# Side-chain replacements in a minibinder against the sulfurtransferase SufU

The starting design is a 73-residue minibinder that rests its second and third helices, and the loop between them, against the zinc-dependent sulfurtransferase SufU from Pseudomonadota. All structures and binding outcomes described here are computed, not measured.

Target sequence: MPKPEEPLVQLYRETVLEHSRRPHNFRRLEAPQHQATGNNPLCGDQVTLYLQESDGVVTDAAFEARGCAISVASSSMLTDIVRGRPTAEVQRLAREVAESFASADGILPGDLAALAGVRHYPARVRCATLPWRTLRAALDDAREPVSTE

Starting design: MSKLRRKYVNKFASLYKDVARFNKKYPSKRAIDLLNLIAKVYNDVYNGEFTDGMSKEIYEDAVEEFKLIKAAQ

Modelled complex:
């Protein structure tokens, strides 16, 4: 398999940097139907995810965050990926994305493929998966913040 | 420009110089790729595109990459 770029360049490729600079759907939702907060205690990242749902479809997704470039970029990409999808499919994605980051051949949907470089940086895998674990919690209506620990 | 943003502007500039000096003596594609990344991120930091926390973490990753480049020599 050809190596596309050096590991650090793969980690901070332009797509990742752009989502970090100008994250999509970076806002609070008023009275969201689903909400959760996730924390990465190792680096202090925190993500709060907000979802709206209608007729079995995720109609809006937004987030607020304090964290590294990777967790913000992953959260931004998450909101693009899940908006307009059936909720059942979003629930499946929330479970599968963490496994996909753990595998060299795991499929990462949409712009999330730009984060494949985290596979070379184990600590950054937790940054990338944090919003997806938070999404799972939001859909399960978890009462406690989730953690990457 | 805030004091902390100025700090990271200076840190990225200094790191660039160190990597460039090393690459002049021991050329490698890995070092050239790191120089290109530092230059891009320097501009982003200078223009205020990142929070100070983002700038810090990217800088620390770049420093670690340079240590790996040096160890490979």
């Amino acid at each position: 398999m050809p190596k596309p770029e050096e590991p650090l360049v793969q980690l901070y490729r332009e797509t990742v940097l752009e989502h970090s600079r100008r994250p999509h759907n970076f806002r609070r939702l008023e009275a969201p139907q689903h909400q959760a907060t996730g924390n990465n205690p190792l680096c202090g990242d925190q993500v709060t995810l907000y979802l709206q749902e209608s007729d079995g479809v995720v109609t809006d997704a937004a987030f607020e965050a304090r964290g590294c470039a990777i967790s913000v970029a992953s959260s931004s990409m998450l909101t693009d990926i899940v908006r307009g999808r059936p909720t059942a499919e979003v629930q499946r994605l929330a479970r599968e994305v963490a496994e996909s980051f753990a595998s060299a051949d795991g499929i990462l949907p949409g712009d999330l493929a730009a984060l494949a470089g985290v596979r070379h940086y184990p600590a950054r895998v937790r940054c990338a998966t944090l919003p997806w674990r938070t999404l799972r919690a939001a859909l399960d209506d978890a009462r406690e913040p989730v953690s990457t620990e | 420009m805030s004091k902390l943003r100025r700090k990271y502007v200076n840190k990225f500039a200094s790191l660039y110089k160190d990597v460039a000096r090393f690459n002049k003596k021991y050329p490698s594609k890995r070092a050239i790729d790191l120089l290109n990344l530092i230059a891009k991120v320097y501009n982003d930091v200078y223009n205020g595109e990142f929070t100070d926390g983002m700038s810090k973490e990217i800088y620390e990753d770049a420093v670690e990459e340079f240590k790996l480049i040096k160890a490979a020599q």

Along binder helix 2 and the loop, Arg30, Lys40, Asp44 and Glu49 form salt bridges with target Glu6, Glu14, Arg21 and Arg22, respectively. Binder Leu37 and Ile58 cover a hydrophobic patch formed by target Leu8 and Tyr12, while binder Met54 lies against target Ser20, Ala69 and Val72. Binder Asp61 hydrogen-bonds to target Tyr12 and pairs with target Arg124.

Each candidate derives from the best design so far, called the parent, and only improvements are carried forward.

## 1. Glu57Lys and Glu65Ala

With Glu57Lys and Glu65Ala, the binder is expected to bind far less tightly. In the parent, these helix 3 glutamates touch target Cys68 and Leu8, respectively. The candidate cannot be placed reliably, so its contacts are unknown, although Lys57 might be repelled by nearby target Arg124.

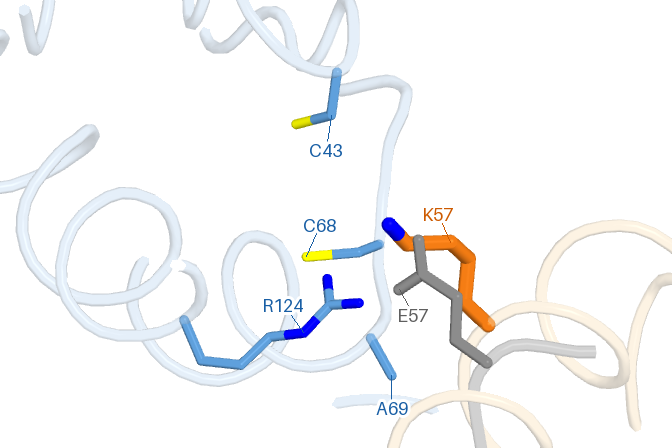
Glu57Lys beside target Cys68 and Arg124, with the old side chain in gray, the new in orange and target residues in blue. Here and below, any dashes link polar atoms that lie close in one sampled model; some don't hold up in repeat predictions, and the text doesn't count them.

## 2. Glu49Asp

Introducing Glu49Asp keeps the predicted affinity about the same. The shorter loop residue still touches target Arg21 but loses the salt bridge to target Arg22, suggesting that this bridge contributes little.

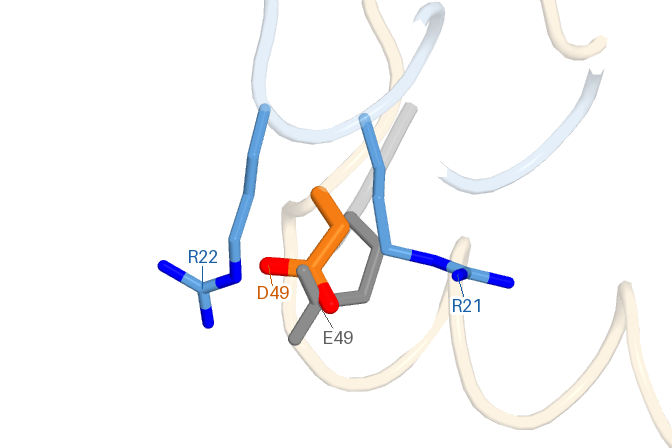
Glu49Asp beside target Arg21 and Arg22.

## 3. Leu37Pro and Asp44Gln

For the Leu37Pro and Asp44Gln candidate, the computed result is a large loss of binding. No dependable arrangement of the complex emerges. Proline probably distorts helix 2 where leucine covered target Leu8 and Tyr12, and neutral glutamine cannot keep the salt bridge to target Arg21. Either could be responsible.

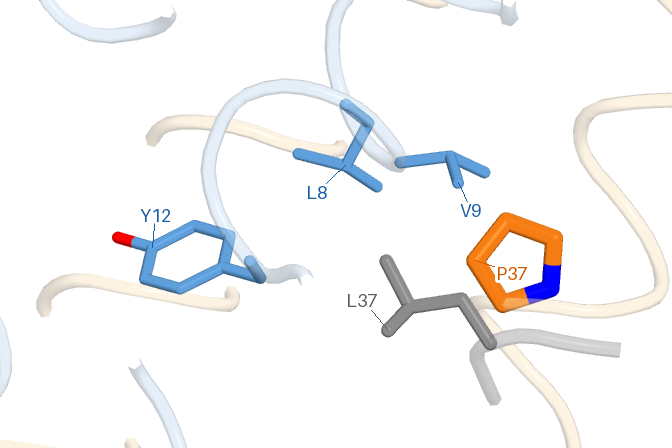
Leu37Pro beside target Leu8, Val9 and Tyr12.

## 4. Ala62Met

With Ala62Met applied, predicted binding is enhanced, and the candidate becomes the parent. Both side chains at this helix 3 position only graze target Leu8, so the contacts do not explain the gain.

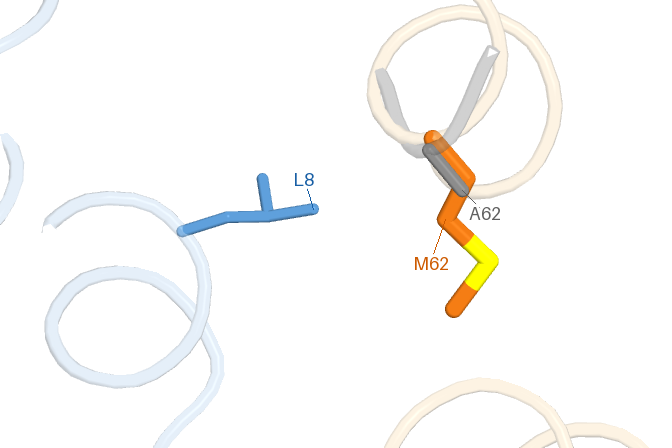
Ala62Met beside target Leu8.

## 5. Gly53Arg and Met62Phe

Following Gly53Arg and Met62Phe, the target is predicted to be bound better than by the parent. Where glycine made no lasting contact, Arg53 in helix 3 forms a salt bridge with target Asp45, hydrogen-bonds to the backbone of target Cys43 and touches target Gly67, despite the nearby positive charge of target Arg66. Phe62 lies against target Leu8 and Tyr12, a patch that methionine scarcely reached. The polar anchor and the added hydrophobic cover may each help, and both are carried forward.

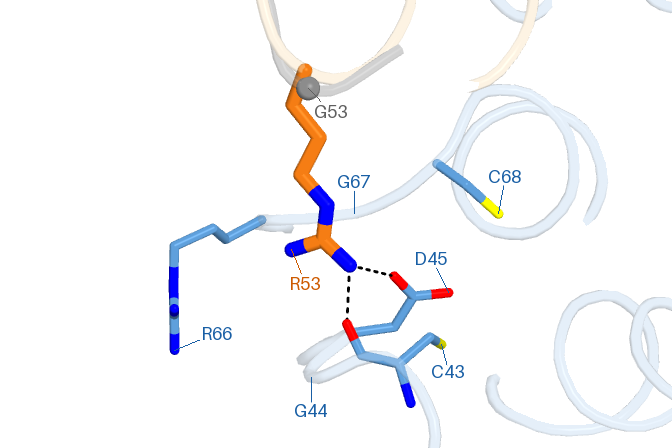
Gly53Arg beside target Cys43, Asp45, Arg66 and Gly67.

## 6. Leu37Met and Ile58Phe

Leu37Met with Ile58Phe is a predicted regression from the parent. Met37 adds target Tyr12 to its contacts, and Phe58 reaches beyond that tyrosine to target Leu17 and Ala69. The wider contact does not explain the loss, though the larger side chains may fit less comfortably.

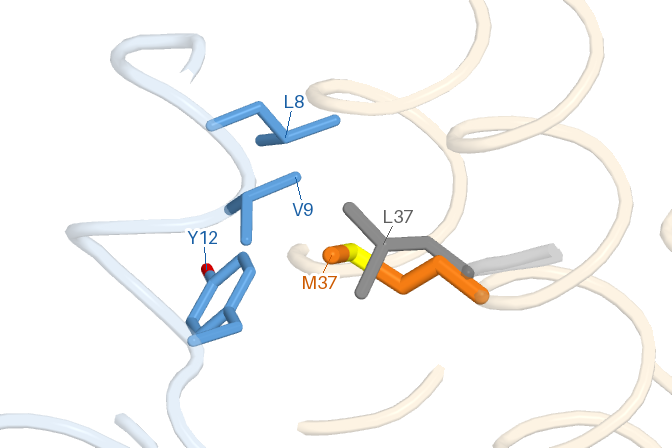
Leu37Met beside target Leu8, Val9 and Tyr12.

## 7. Arg53Phe and Asp61Glu

With Arg53Phe and Asp61Glu, the binder is expected to bind less tightly. Phe53 rests on target Gly67 and Cys68 but cannot make arginine's polar bonds to target Cys43 and Asp45. Glu61 preserves the interactions of aspartate, making position 53 the likelier, though unproven, cause.

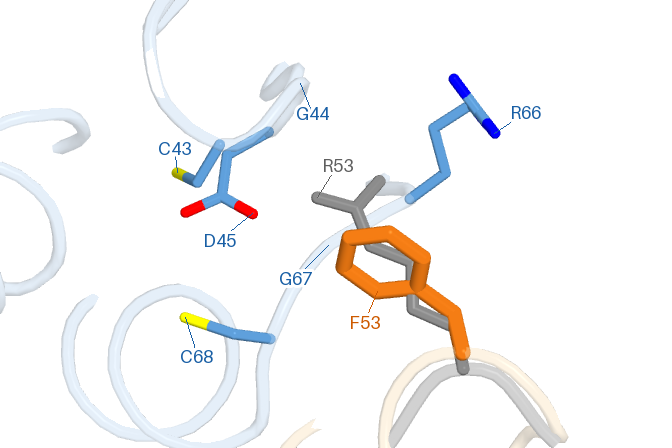
Arg53Phe beside target Cys43, Asp45, Gly67 and Cys68.

## 8. Arg30Leu and Lys40Ala

Introducing Arg30Leu and Lys40Ala lowers the predicted affinity. Leu30 touches target Glu6 without a salt bridge, and Ala40 gives up both the bridge to target Glu14 and contact with target Leu17. Helix 2 appears to benefit from positive charges opposite these glutamates.

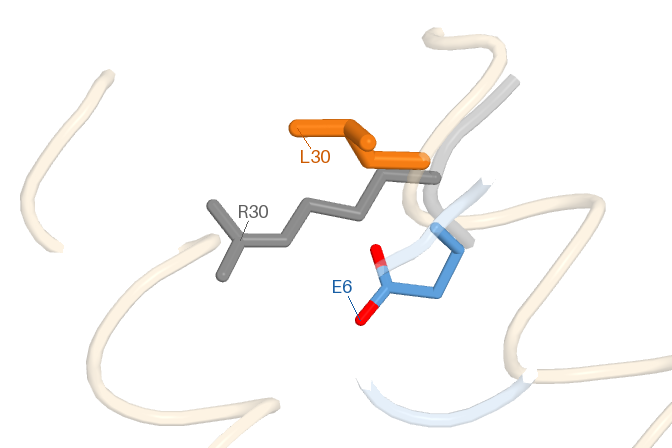
Arg30Leu beside target Glu6.

## 9. Asp44Arg and Phe62Tyr

For Asp44Arg with Phe62Tyr, the computed result is a large loss relative to the parent. The binder's placement is uncertain. Arginine would face target Arg21 with a like charge instead of a complementary one, while tyrosine would bring a hydroxyl toward target Leu8 and Tyr12.

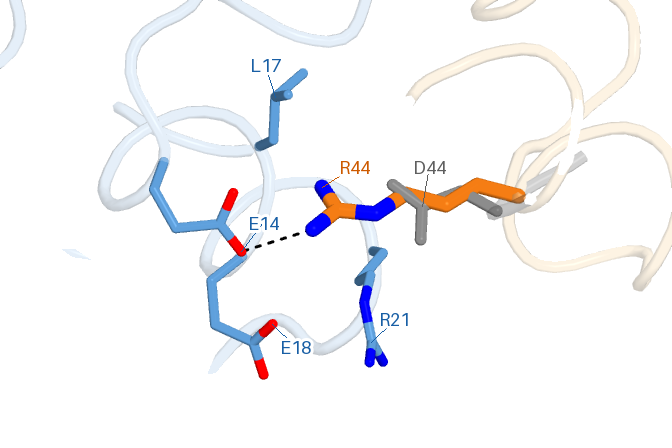
Asp44Arg beside target Glu14, Leu17, Glu18 and Arg21.

## 10. Arg30Lys and Phe50Gln

With Arg30Lys and Phe50Gln applied, modelled binding is sharply reduced. Lys30 keeps the positive charge but not the salt bridge to target Glu6. In the loop, Gln50 trades phenylalanine's packing against target Ser20 and Arg21 for a hydrogen bond to that serine, which apparently cannot offset the losses.

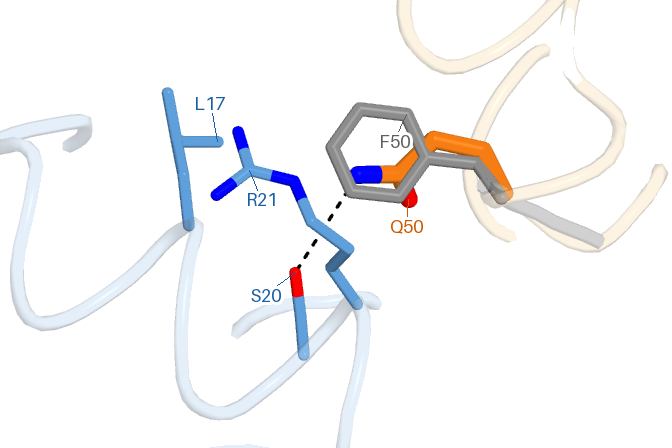
Phe50Gln beside target Leu17, Ser20 and Arg21.

## 11. Asp61Gln and Glu65Arg

Following Asp61Gln and Glu65Arg, the target is predicted to be bound far worse. The model settles on no trustworthy orientation. Removing the charge that pairs binder Asp61 with target Arg124 is a plausible cause, but the new arginine near target Leu8 may also contribute.

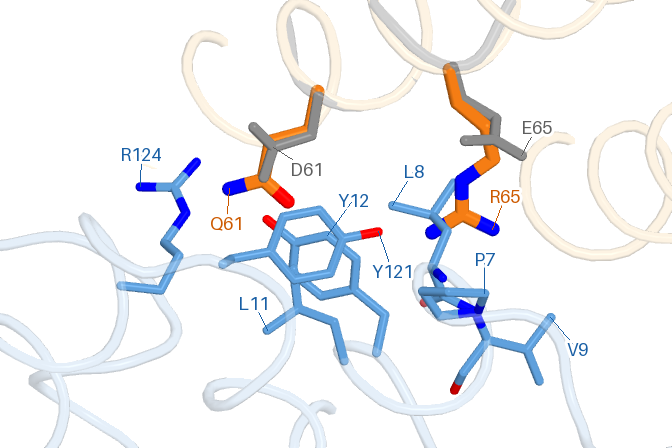
Asp61Gln and Glu65Arg, laid onto the earlier design's pose, beside target Leu8, Tyr12 and Arg124.

## 12. Lys40Glu and Asp61Ser

Lys40Glu with Asp61Ser marks a large regression in predicted binding. Glu40 places a negative charge beside target Glu14, formerly lysine's partner. Ser61 hydrogen-bonds to target Tyr12 and Arg124 but cannot form a salt bridge, and binder Arg30 also loses its bridge to target Glu6. Poorer charge matching probably underlies the result.

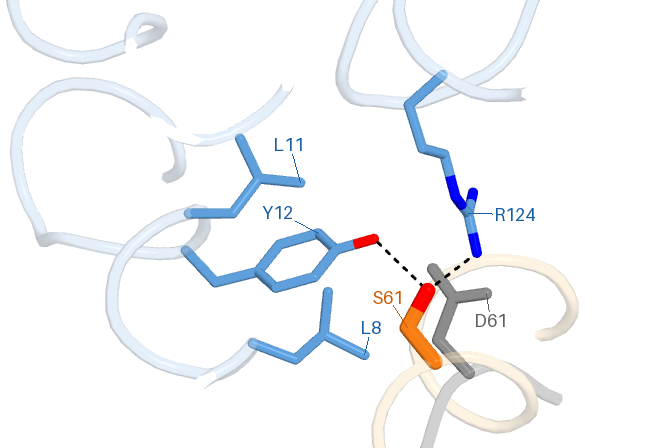
Asp61Ser beside target Leu8, Tyr12 and Arg124.

## 13. Lys40Ser and Ile58Thr

With Lys40Ser and Ile58Thr, the binder is expected to bind much less tightly. Short, neutral Ser40 only brushes target Glu14. Thr58 still meets target Tyr12 but offers its ring less hydrophobic surface, which may compound the loss of the salt bridge.

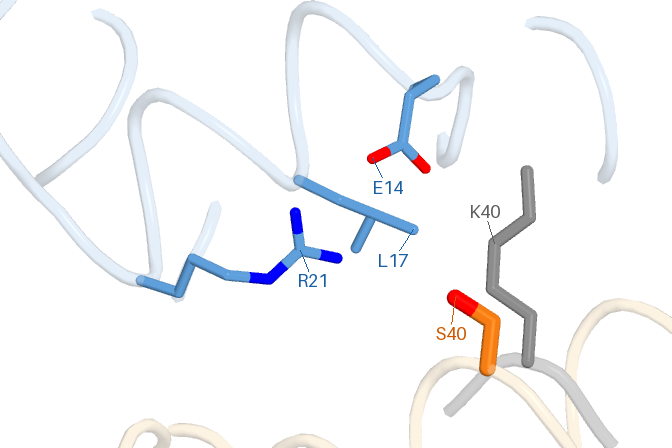
Lys40Ser beside target Glu14, Leu17 and Arg21.

## 14. Phe62Tyr and Glu65Tyr

Introducing Phe62Tyr and Glu65Tyr greatly lowers the predicted affinity. Both positions still touch target Leu8, position 62 retains target Tyr12, and position 65 no longer holds a like charge near target Glu6. These contacts do not account for the loss; crowding or burial of a hydroxyl is possible.

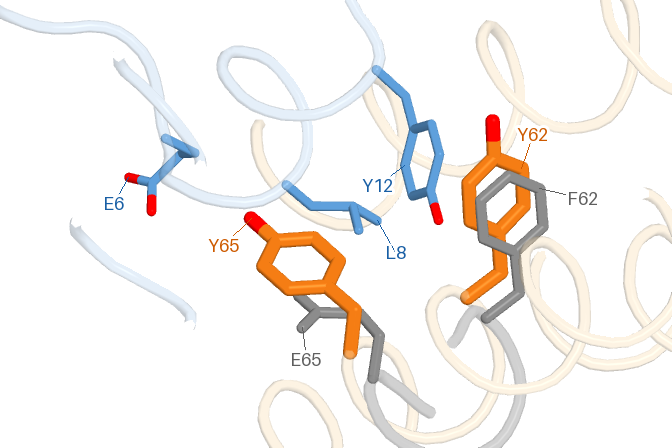
Phe62Tyr and Glu65Tyr beside target Glu6, Leu8 and Tyr12.

## 15. Glu57Ala

For Glu57Ala, the computed result is approximate parity with the parent. There, Glu57 touches target Cys68 and forms a salt bridge with target Arg124, whereas alanine hardly reaches either. The bridge seems dispensable, although new contacts of binder Arg53 with target Arg66 and binder Met54 with target Cys68 may compensate.

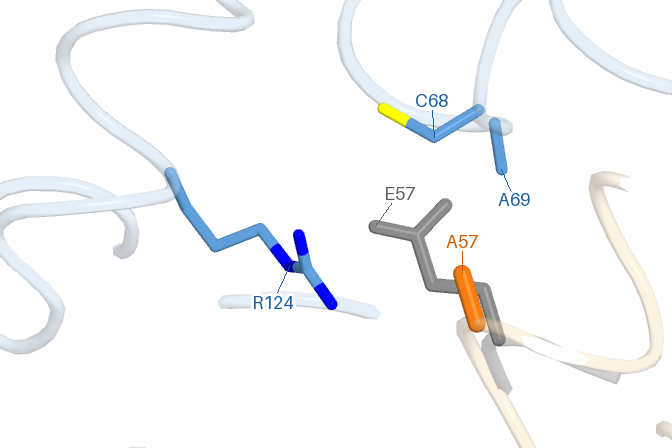
Glu57Ala beside target Cys68, Ala69 and Arg124.

## 16. Glu57His and Ile58Gln

With Glu57His and Ile58Gln applied, predicted binding is strongly reduced. His57 lies against target Cys68 and Arg124 without a salt bridge, and Gln58 remains on target Tyr12. Because alanine is tolerated at 57, histidine's bulk or glutamine's polarity is a likelier cause than the missing bridge.

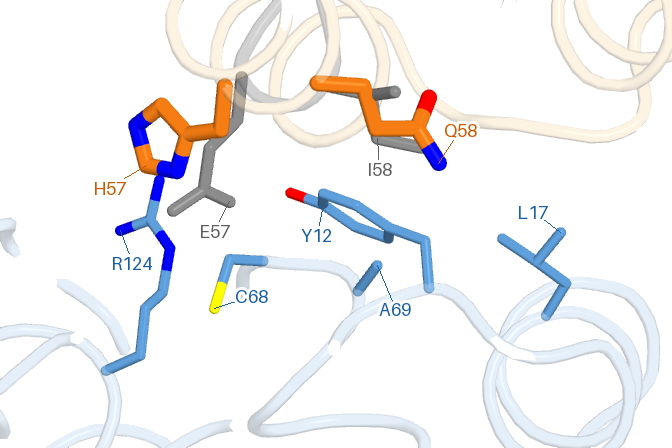
Glu57His and Ile58Gln beside target Tyr12, Cys68 and Arg124.

## 17. Phe50Leu and Glu57Ser

Following Phe50Leu and Glu57Ser, the target is predicted to be bound better, and the candidate becomes the parent. Leu50 preserves nonpolar contact with target Ser20 and Arg21. Ser57 exchanges the salt bridge to target Arg124 for a hydrogen bond involving the backbone. Binder Arg53 and Met54 gain the same contacts as with Glu57Ala, so those alone probably do not explain the improvement. Neither replacement can be credited separately.

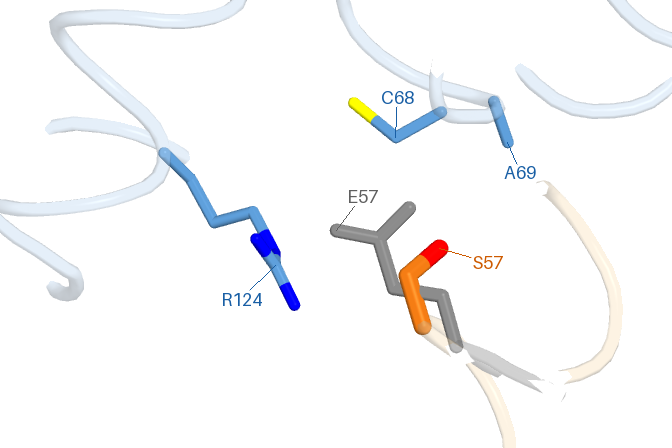
Glu57Ser beside target Cys68, Ala69 and Arg124.

## 18. Ser57Thr

Ser57Thr brings essentially no change in predicted binding. Threonine loses the hydrogen bond with target Arg124 and instead touches target Cys68, suggesting an even trade or a modest role for both interactions. Serine is retained.

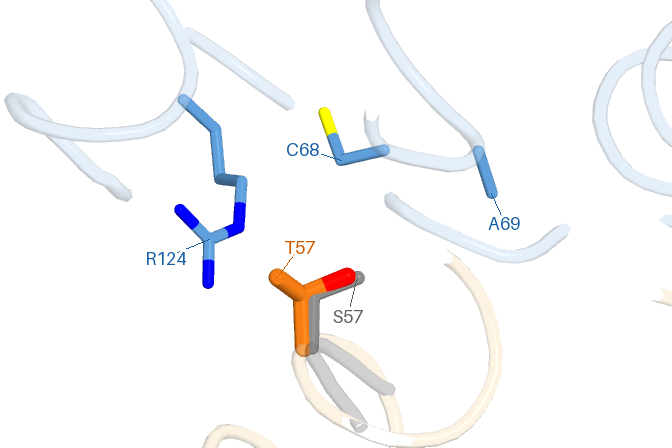
Ser57Thr beside target Cys68, Ala69 and Arg124.

## The final design and what the target favors

The best design is candidate 17, which carries Phe50Leu, Gly53Arg, Glu57Ser and Ala62Phe, the last by way of methionine. It is predicted to bind far better than the starting design, with a confidently modelled interface.

Final design: MSKLRRKYVNKFASLYKDVARFNKKYPSKRAIDLLNLIAKVYNDVYNGELTDRMSKSIYEDFVEEFKLIKAAQ

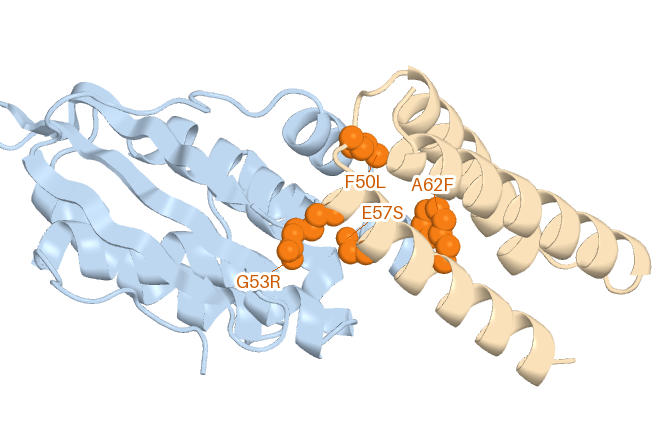
The final complex, with the target in pale blue, the binder in pale orange and side chains that differ from the start as orange spheres.

The predictions favor hydrophobic cover for target Leu8, Val9 and Tyr12, supplied by binder Leu37, Ile58 and Phe62, together with nonpolar side chains at binder positions 50 and 54. Around these, they favor matched charges: binder Arg30, Lys40 and Arg53 opposite target Glu6, Glu14 and Asp45, and binder Asp44 and Asp61 opposite target Arg21 and Arg124. Binder position 57 accepts small neutral residues, and position 49 accepts either acid.

Every predicted loss comes from paired replacements, so individual blame is tentative. With that caution, the predictions argue against removing or reversing the matched charges, putting proline in helix 2, enlarging positions 37 and 58 together, adding polar groups at 50, 58 or 62, and replacing Glu65.